Reshaping a minibinder for a bacterial pterin dehydratase

The starting design is a 94-residue minibinder that lays a sheet of beta strands across a helical face of its target, a putative pterin-4-alpha-carbinolamine dehydratase from bacteria.

Target sequence: MAQLDDTDRQTLETVLFPRGWQRDGETLKRTYRFADFVQAFGWMNQVALVAERINHHPEWRNVWNRVEVTLTTHDAGGLTAKDVALAQAMEQLAMPFLADRTA

Starting design: GLKFEGASEELNEILEELAEELKEELEEEGLNFVELIPPREVKDKNGKIKYKIYALASKIKDKNGKPVYYFLFSVYEFDKDGNPKPMEMFDKKV

Predicted structure:
């Protein structure tokens, strides 16, 4: 069962979806493409620090410069505020590597 | 006050103030997430940008369902010649 409140839903619609996140049932998904493997892996390492801090970890797959991300809260049976928080952290931490996307 | 491991005393004071500002916004507006917009620019004594700071604040729940606040800062520091240093990440959960 979904655990997002109205403000979380507004964050999805106004911040995350415009940046390429998609809701697929009870998951949030995005694929990041970096310039090379080192940037992708460096970004993943920064995200790992956040994930440990908030005790919430992504399902993800890395092939060279691409990282495919899926977020959900398994024990809640759907999305929670932790999924939204981690997605926003992913976005902020990606900024140094994806600057050409904002130009 | 909050202490961000690895930050200089100057930077820590700035981050502490930002964290408090963002937490107040979360509470006053009844929000679970706040992004600092625009990013905060801090200038040196000569008026040149020394830091540019992107910040997020989140209100989330721990494993017991209790609310916790999480702060994430991305700090871009510039030297006297305007050259950027690598971005530094600081975070804190309270």
């Amino acid at each position: 069962m979904a655990q997002l409140d109205d403000t979380d839903r507004q964050t999805l619609e106004t911040v995350l979806f415009p940046r390429g996140w998609q809701r697929d049932g009870e998951t949030l998904k995005r694929t990041y493409r970096f310039a090379d493997f080192v940037q992708a892996f460096g970004w993943m390492n920064q995200v790992a620090l956040v994930a440990e801090r908030i005790n919430h970890h992504p399902e993800w797959r890395n092939v060279w410069n691409r990282v495919e991300v899926t977020l959900t809260t398994h024990d809640a049976g759907g999305l929670t505020a932790k999924d939204v928080a981690l997605a926003q952290a992913m976005e902020q931490l990606a900024m140094p590597f994806l600057a050409d996307r904002t130009a | 006050g909050l202490k961000f491991e690895g930050a200089s005393e100057e930077l820590n004071e700035i981050l502490e103030e930002l964290a408090e500002e963002l937490k107040e916004e979360l509470e006053e507006e009844g929000l679970n997430f706040v992004e600092l917009i625009p990013p905060r620019e801090v200038k040196d004594k000569n008026g040149k940008i020394k830091y540019k700071i992107y910040a997020l604040a989140s209100k989330i729940k721990d494993k017991n369902g209790k609310p916790v606040y999480y702060f994430l800062f991305s700090v871009y520091e510039f030297d006297k010649d305007g050259n950027p240093k690598p971005m530094e990440m600081f975070d804190k959960k309270v």

The binder's first strand lies by target Asp5, Asp8, Arg19 and Gln88. Its third and fourth strands cover the helix bearing target Gln92, and its fifth runs past target Leu49 and Arg53. Nothing here is measured: the structures are predictions, and every verdict on binding is inferred from them. Each variant is made from the best design so far, the incumbent, and compared with it.

What happens when the binder takes Ser74Leu and Lys93Trp together? Ser74 hydrogen-bonds to target Gln92, while Lys93 lies against target Arg53 and hydrogen-bonds to its backbone.

Prediction: The pair is expected to reduce affinity sharply, and the model cannot place the binder reliably. Both replacements put hydrophobic bulk at polar contacts, but this variant alone cannot apportion the blame.

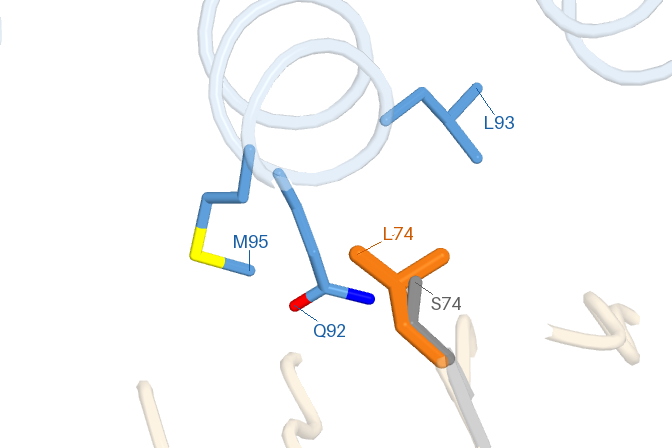
Ser74Leu, overlaid on the incumbent's pose, with the old side chain gray, the new one orange, and target Gln92, Leu93 and Met95 blue. Throughout, dashed lines are the polar contacts of just the one model drawn; the description keeps to bonds found in a majority of the models.

What does Asp91Gln do? Binder Asp91, on the fifth strand, forms a salt bridge with target Arg53.

Prediction: This variant is far less likely to bind, by the model. Gln91 still touches Arg53 and hydrogen-bonds to the backbone of target Leu49, but packing against target Val50, Ala81 and Gln92 thins elsewhere. A neutral amide probably cannot make up for the lost charge pair.

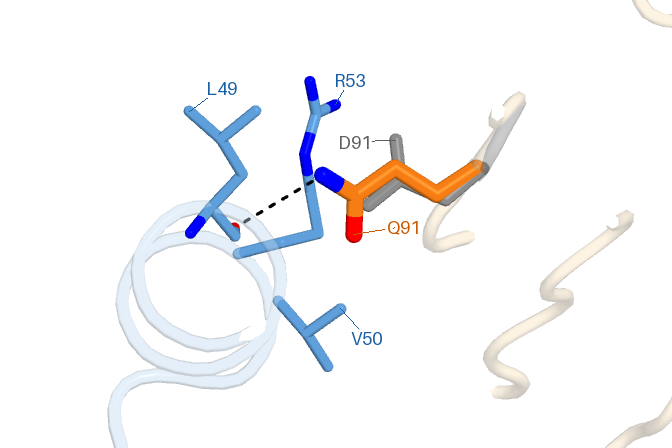
Asp91Gln beside target Leu49, Val50 and Arg53.

How does Asn32Lys fare? On the binder's first strand, Asn32 hydrogen-bonds to target Asp5 and Asp8.

Prediction: The replacement is predicted to be strongly deleterious, leaving no dependable pose. Lysine looks a natural partner for aspartates, but the site may need the geometry of a short amide more than a positive charge.

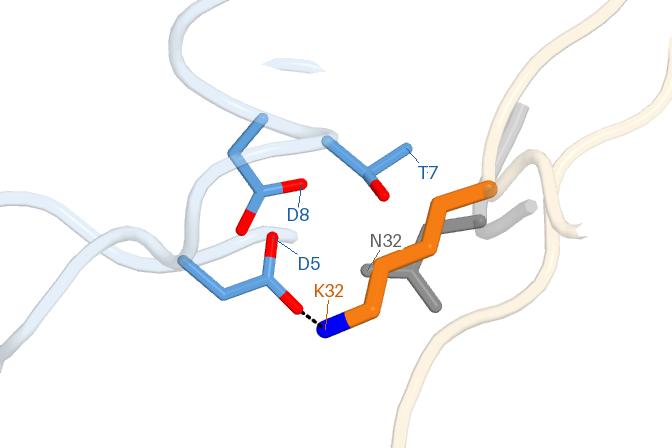
Asn32Lys with target Asp5, Thr7 and Asp8.

What about Lys93Trp alone? It replaces the binder lysine that reaches the backbone of target Arg53.

Prediction: A large loss of affinity is expected, and the docking becomes uncertain. Tryptophan may be too bulky for this spot, and it could by itself account for the result of its pairing with Ser74Leu.

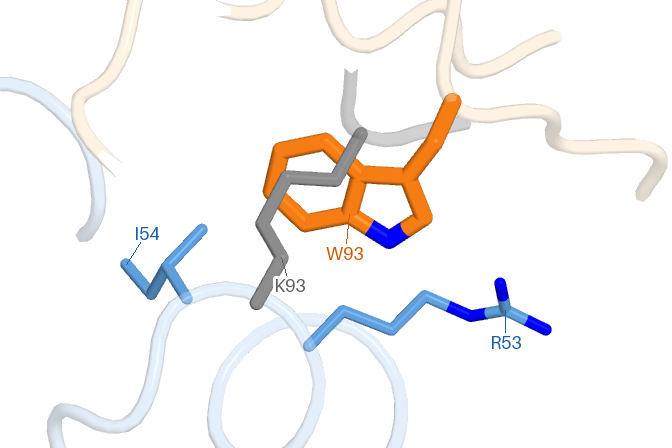
Lys93Trp near target Arg53 and Ile54.

How do the aromatic replacements Leu56Phe and Ser74Tyr affect the middle of the binder's sheet? Leu56 rests on target Gln88 and Gln92, and Ser74 hydrogen-bonds to the latter.

Prediction: Together they make binding much less likely, by the model, and no convincing complex emerges. The rings may crowd the target helix, though their effects cannot be separated.

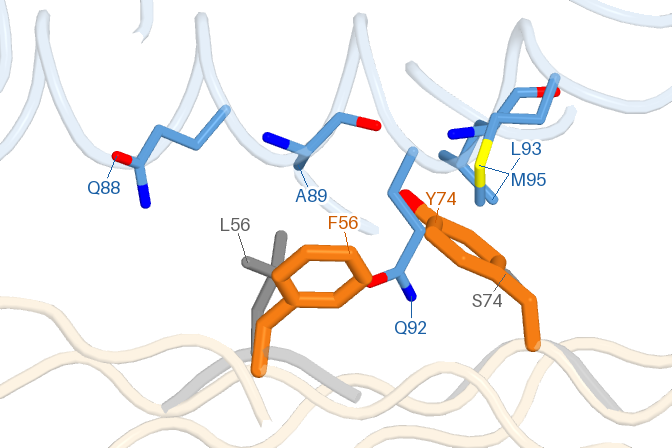
Leu56Phe and Ser74Tyr, overlaid on the incumbent's pose, with target Gln88, Ala89, Gln92, Leu93 and Met95.

What follows from Phe33Val? The binder's ring sits among target Asp8, Thr11, Ala81, Val84, Ala85 and Gln88.

Prediction: Valine is predicted to be highly deleterious, with the binder's position left unresolved. Short and nonpolar, it probably can neither span this pocket nor hydrogen-bond to its rim.

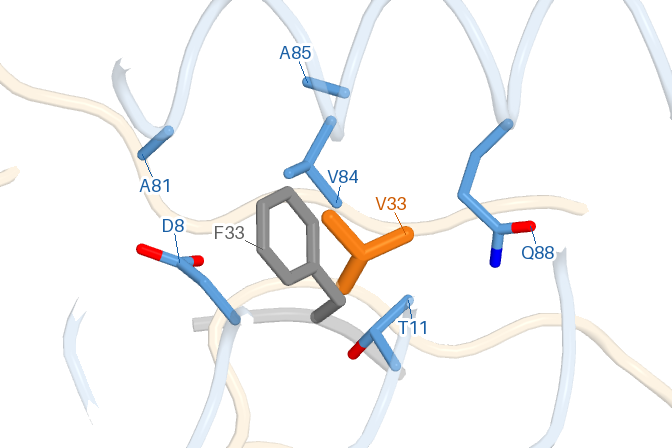
Phe33Val among target Asp8, Thr11, Ala81, Val84, Ala85 and Gln88.

What if Glu35Asp shortens a side chain but keeps its charge? Binder Glu35, on the first strand, makes a salt bridge with target Arg19.

Prediction: The change is expected to reduce affinity greatly, and it yields no trustworthy pose. With one methylene fewer, the carboxylate may fall short of the arginine.

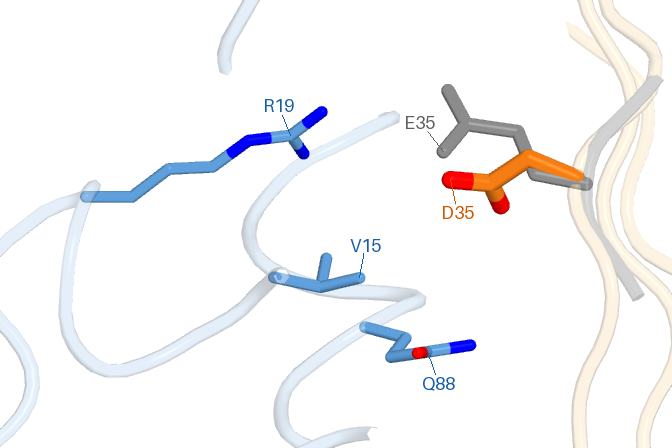
Glu35Asp, overlaid on the incumbent's pose, with target Val15, Arg19 and Gln88.

How does the binder respond to Tyr54Ser? Tyr54, on its third strand, leans on target Gln92 and Met95.

Prediction: By the model, this variant is far less likely to bind and has no settled placement. Serine presumably offers too little surface to cover those long side chains.

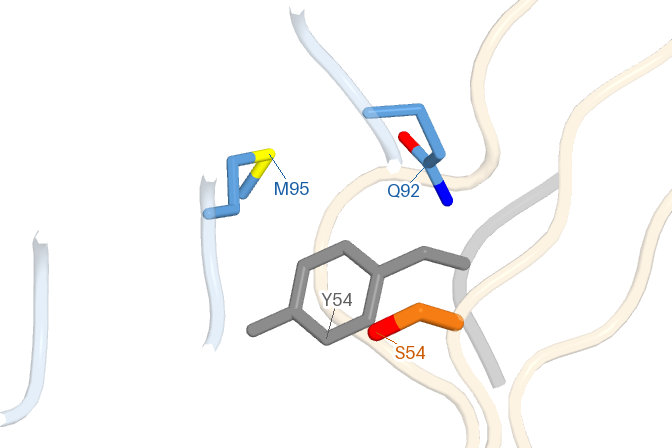
Tyr54Ser next to target Gln92 and Met95.

And Glu35Tyr? Here a neutral ring replaces the binder glutamate that pairs with target Arg19.

Prediction: Tyrosine is predicted to be severely deleterious, and the complex is again uncertain. Taken with the aspartate result, this suggests that the position needs both negative charge and reach.

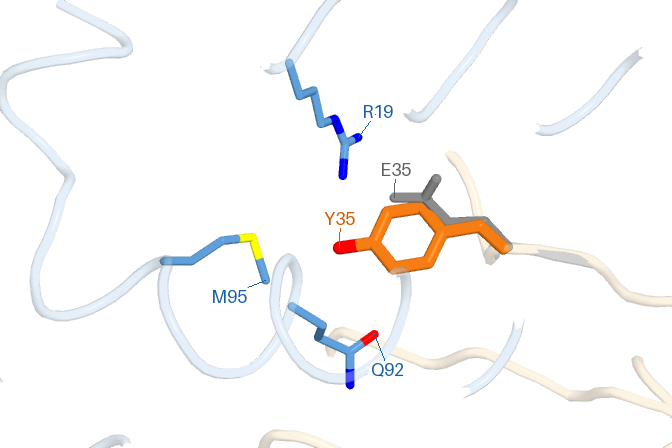
Glu35Tyr, overlaid on the incumbent's pose, with target Arg19, Gln92 and Met95.

What does Ser74Gln bring to the binder's fourth strand? Ser74 sits against target Gln92 and hydrogen-bonds to it.

Prediction: Expected affinity drops steeply, with no reliable pose to inspect. Glutamine can also form hydrogen bonds, so size is the likelier problem, a reading consistent with the variants that carry leucine or tyrosine here.

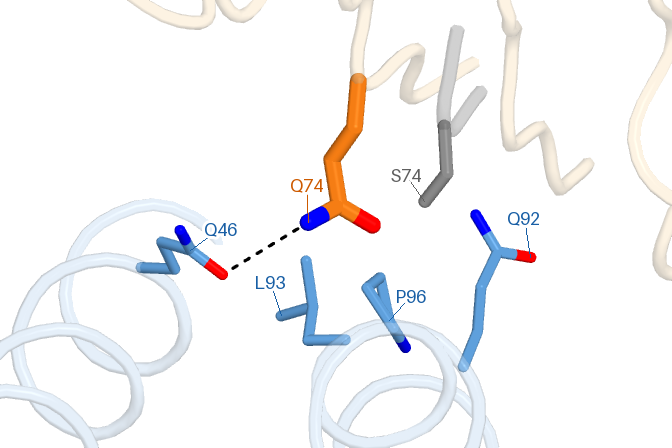
Ser74Gln with target Gln46, Gln92, Leu93 and Pro96.

What comes of combining Lys61Arg and Asp91Asn in the binder? Lys61 only grazes target Lys82, whereas Asp91 holds the salt bridge to target Arg53.

Prediction: The combination is much less likely to bind, by the model. The binder docks differently, with a backbone hydrogen bond between Arg61 and target Gln10, and Asn91 hydrogen-bonded to target Gln92. Losing the salt bridge is a plausible cause, though the arginine may contribute.

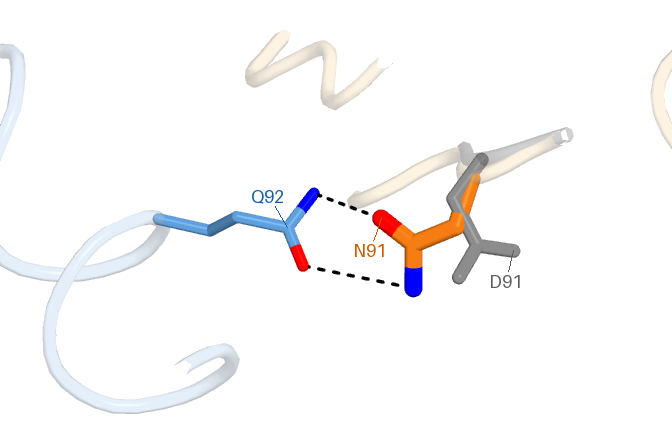
Asp91Asn and target Gln92, with the incumbent overlaid on the variant's pose.

What happens when Tyr76Phe removes a hydroxyl? Binder Tyr76, on the fourth strand, rests against target Pro96.

Prediction: This small edit is predicted to be strongly deleterious, and the model finds no secure arrangement. The contacts do not explain why, since phenylalanine keeps the ring.

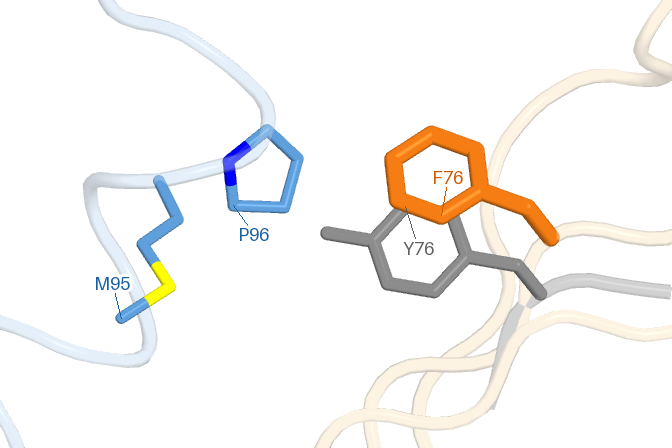
Tyr76Phe beside target Met95 and Pro96.

How do Leu56Met and Lys93Leu fare together? Binder Leu56 touches target Gln88 and Gln92, and binder Lys93 hydrogen-bonds to the backbone of target Arg53.

Prediction: The pair is expected to enhance affinity, and this variant becomes the incumbent. Met56 nestles against target Gln88 and Ala89, and both it and binder Tyr54 gain backbone hydrogen bonds with target Gln92. The binder's new Leu93 stays against Arg53 without the hydrogen bond, while its Met87 leaves target Pro96. Flexible methionine may let the sheet settle onto the helix, but neither replacement can be credited alone.

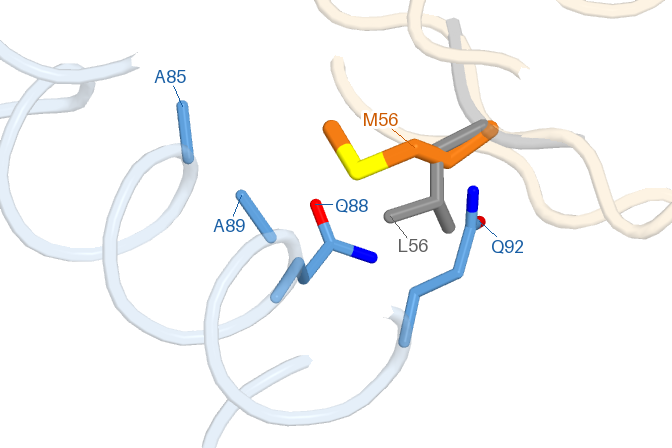
Leu56Met with target Ala85, Gln88, Ala89 and Gln92.

What is the effect of Ser58Asp? Ser58, on the binder's third strand, just brushes target Ala85.

Prediction: The replacement is predicted to be neutral and is not kept. Asp58 makes fuller contact with Ala85, and binder Phe33 picks up target Val15. Alanine offers a carboxylate no charge partner, which may be why the added contact brings so little.

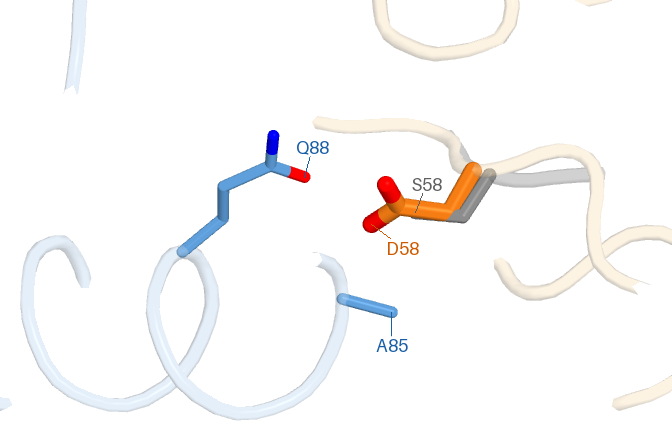
Ser58Asp near target Ala85 and Gln88.

What if a binder loop takes Leu31Arg? In the incumbent, Leu31 makes only glancing contact with target Thr7.

Prediction: This variant is more likely to bind, by the model, and takes over as incumbent. Arg31 lies along Thr7 and hydrogen-bonds to target Thr11. A long side chain with a polar tip seems better suited to these threonines than leucine is.

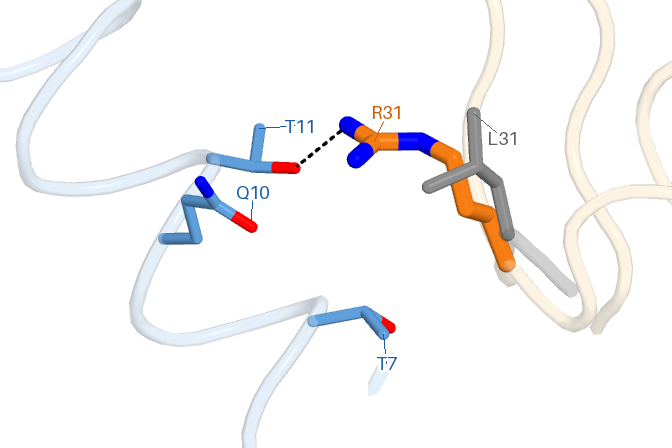
Leu31Arg alongside target Thr7, Gln10 and Thr11.

Where does Phe33His lead? In the current incumbent, the packing of binder Phe33 is limited to target Gln88.

Prediction: Histidine is predicted to be beneficial and is carried forward. It hydrogen-bonds to target Asp8 and Gln88 while fitting against Thr11, Ala81, Val84, Ala85 and Gln88. Its polar ring probably serves both the nonpolar floor of the pocket and the polar rim.

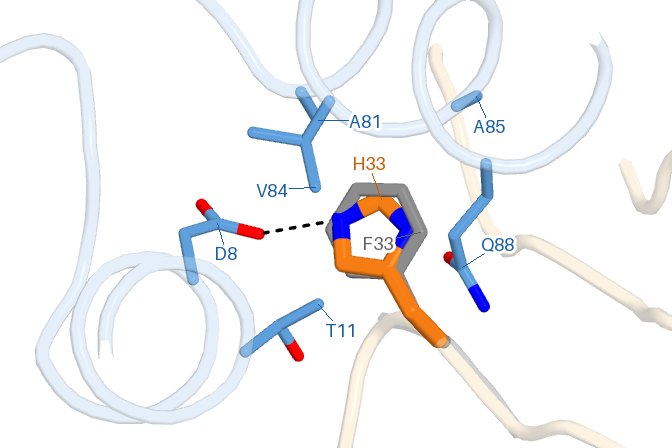
Phe33His among target Asp8, Thr11, Ala81, Val84, Ala85 and Gln88.

How does Asp91Trp compare? Binder Asp91 still pairs with target Arg53.

Prediction: Tryptophan is expected to reduce affinity markedly. It touches Arg53 but forms no salt bridge. Binder Met87 gains target Gln46, while binder His33 and Ser74 lose packing against target Thr11 and Gln92, respectively. Every replacement tried here removes the negative charge, which points to charge as what matters.

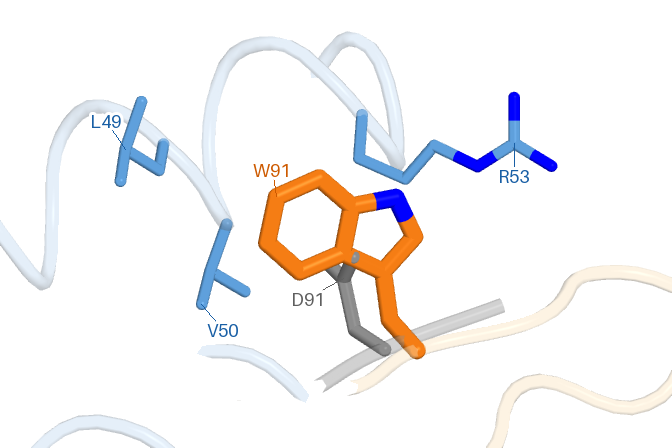
Asp91Trp beside target Leu49, Val50 and Arg53.

What about His33Asn? Binder His33 fills its pocket and hydrogen-bonds to target Asp8 and Gln88.

Prediction: Expected affinity is about unchanged, so histidine stays. Asn33 touches target Val84 and Gln88 without those hydrogen bonds, while binder Asn32, Met56 and Met87 gain contact with target Ala81, Ala85 and Pro96, respectively. These gains may offset the loss, so neither the ring nor its hydrogen bonds appear essential.

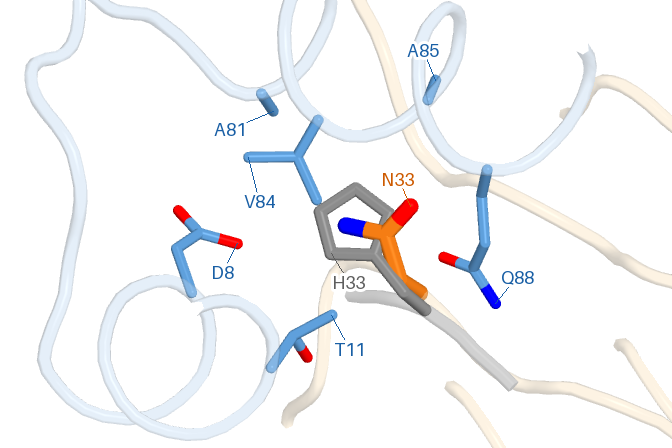
His33Asn among target Asp8, Thr11, Ala81, Val84, Ala85 and Gln88.

What does Tyr76Arg do? The binder's Tyr76 still lies on target Pro96.

Prediction: Arginine is predicted to be neutral, and the incumbent stands. Arg76 hardly reaches Pro96, but binder Met87 regains contact with that proline and may compensate. Why arginine is tolerated here when phenylalanine is not in the starting design remains unclear.

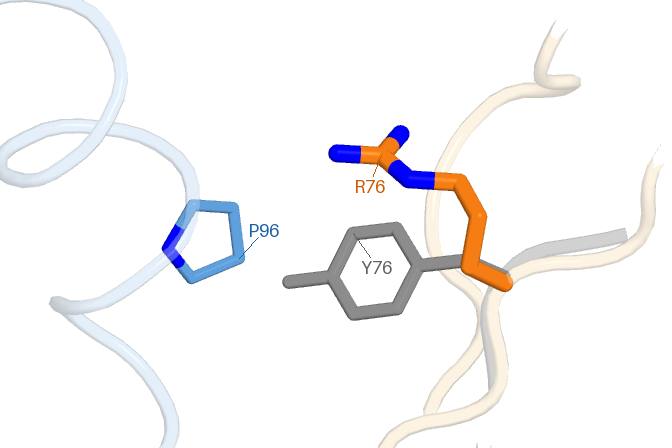
Tyr76Arg next to target Pro96.

The best design overall carries Leu31Arg, Phe33His, Leu56Met and Lys93Leu. By the model, it is far more likely to bind than the starting design, and its interface is predicted with confidence.

Final design: GLKFEGASEELNEILEELAEELKEELEEEGRNHVELIPPREVKDKNGKIKYKIYAMASKIKDKNGKPVYYFLFSVYEFDKDGNPKPMEMFDKLV

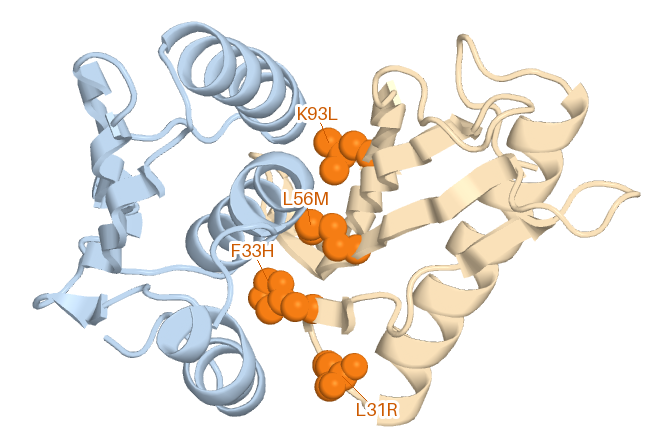
The final complex, with the target pale blue, the binder pale orange, and side chains that differ from the start as orange spheres.

Against this target, the predictions favor a close-fitting sheet with polar anchors on either side. Those anchors are binder Glu35 for target Arg19, binder Asp91 for target Arg53, and binder Asn32 for target Asp5 and Asp8. In the middle, they favor surrounding target Gln92 with a large Tyr54, a small Ser74 and a flexible Met56, the last supported only in combination with leucine at binder position 93. Binder Ile60, Tyr70, Leu72 and Met89 supply hydrophobic packing, though no variant tests them.

Elsewhere on the binder, the predictions favor arginine at 31 and a polar residue at 33, where histidine and asparagine do about equally well, and they accept tyrosine or arginine at 76. They argue against neutralizing either salt bridge, shortening Glu35 or Tyr54, and enlarging Ser74, as well as against lysine at 32, valine at 33, phenylalanine at 76 and tryptophan at 93.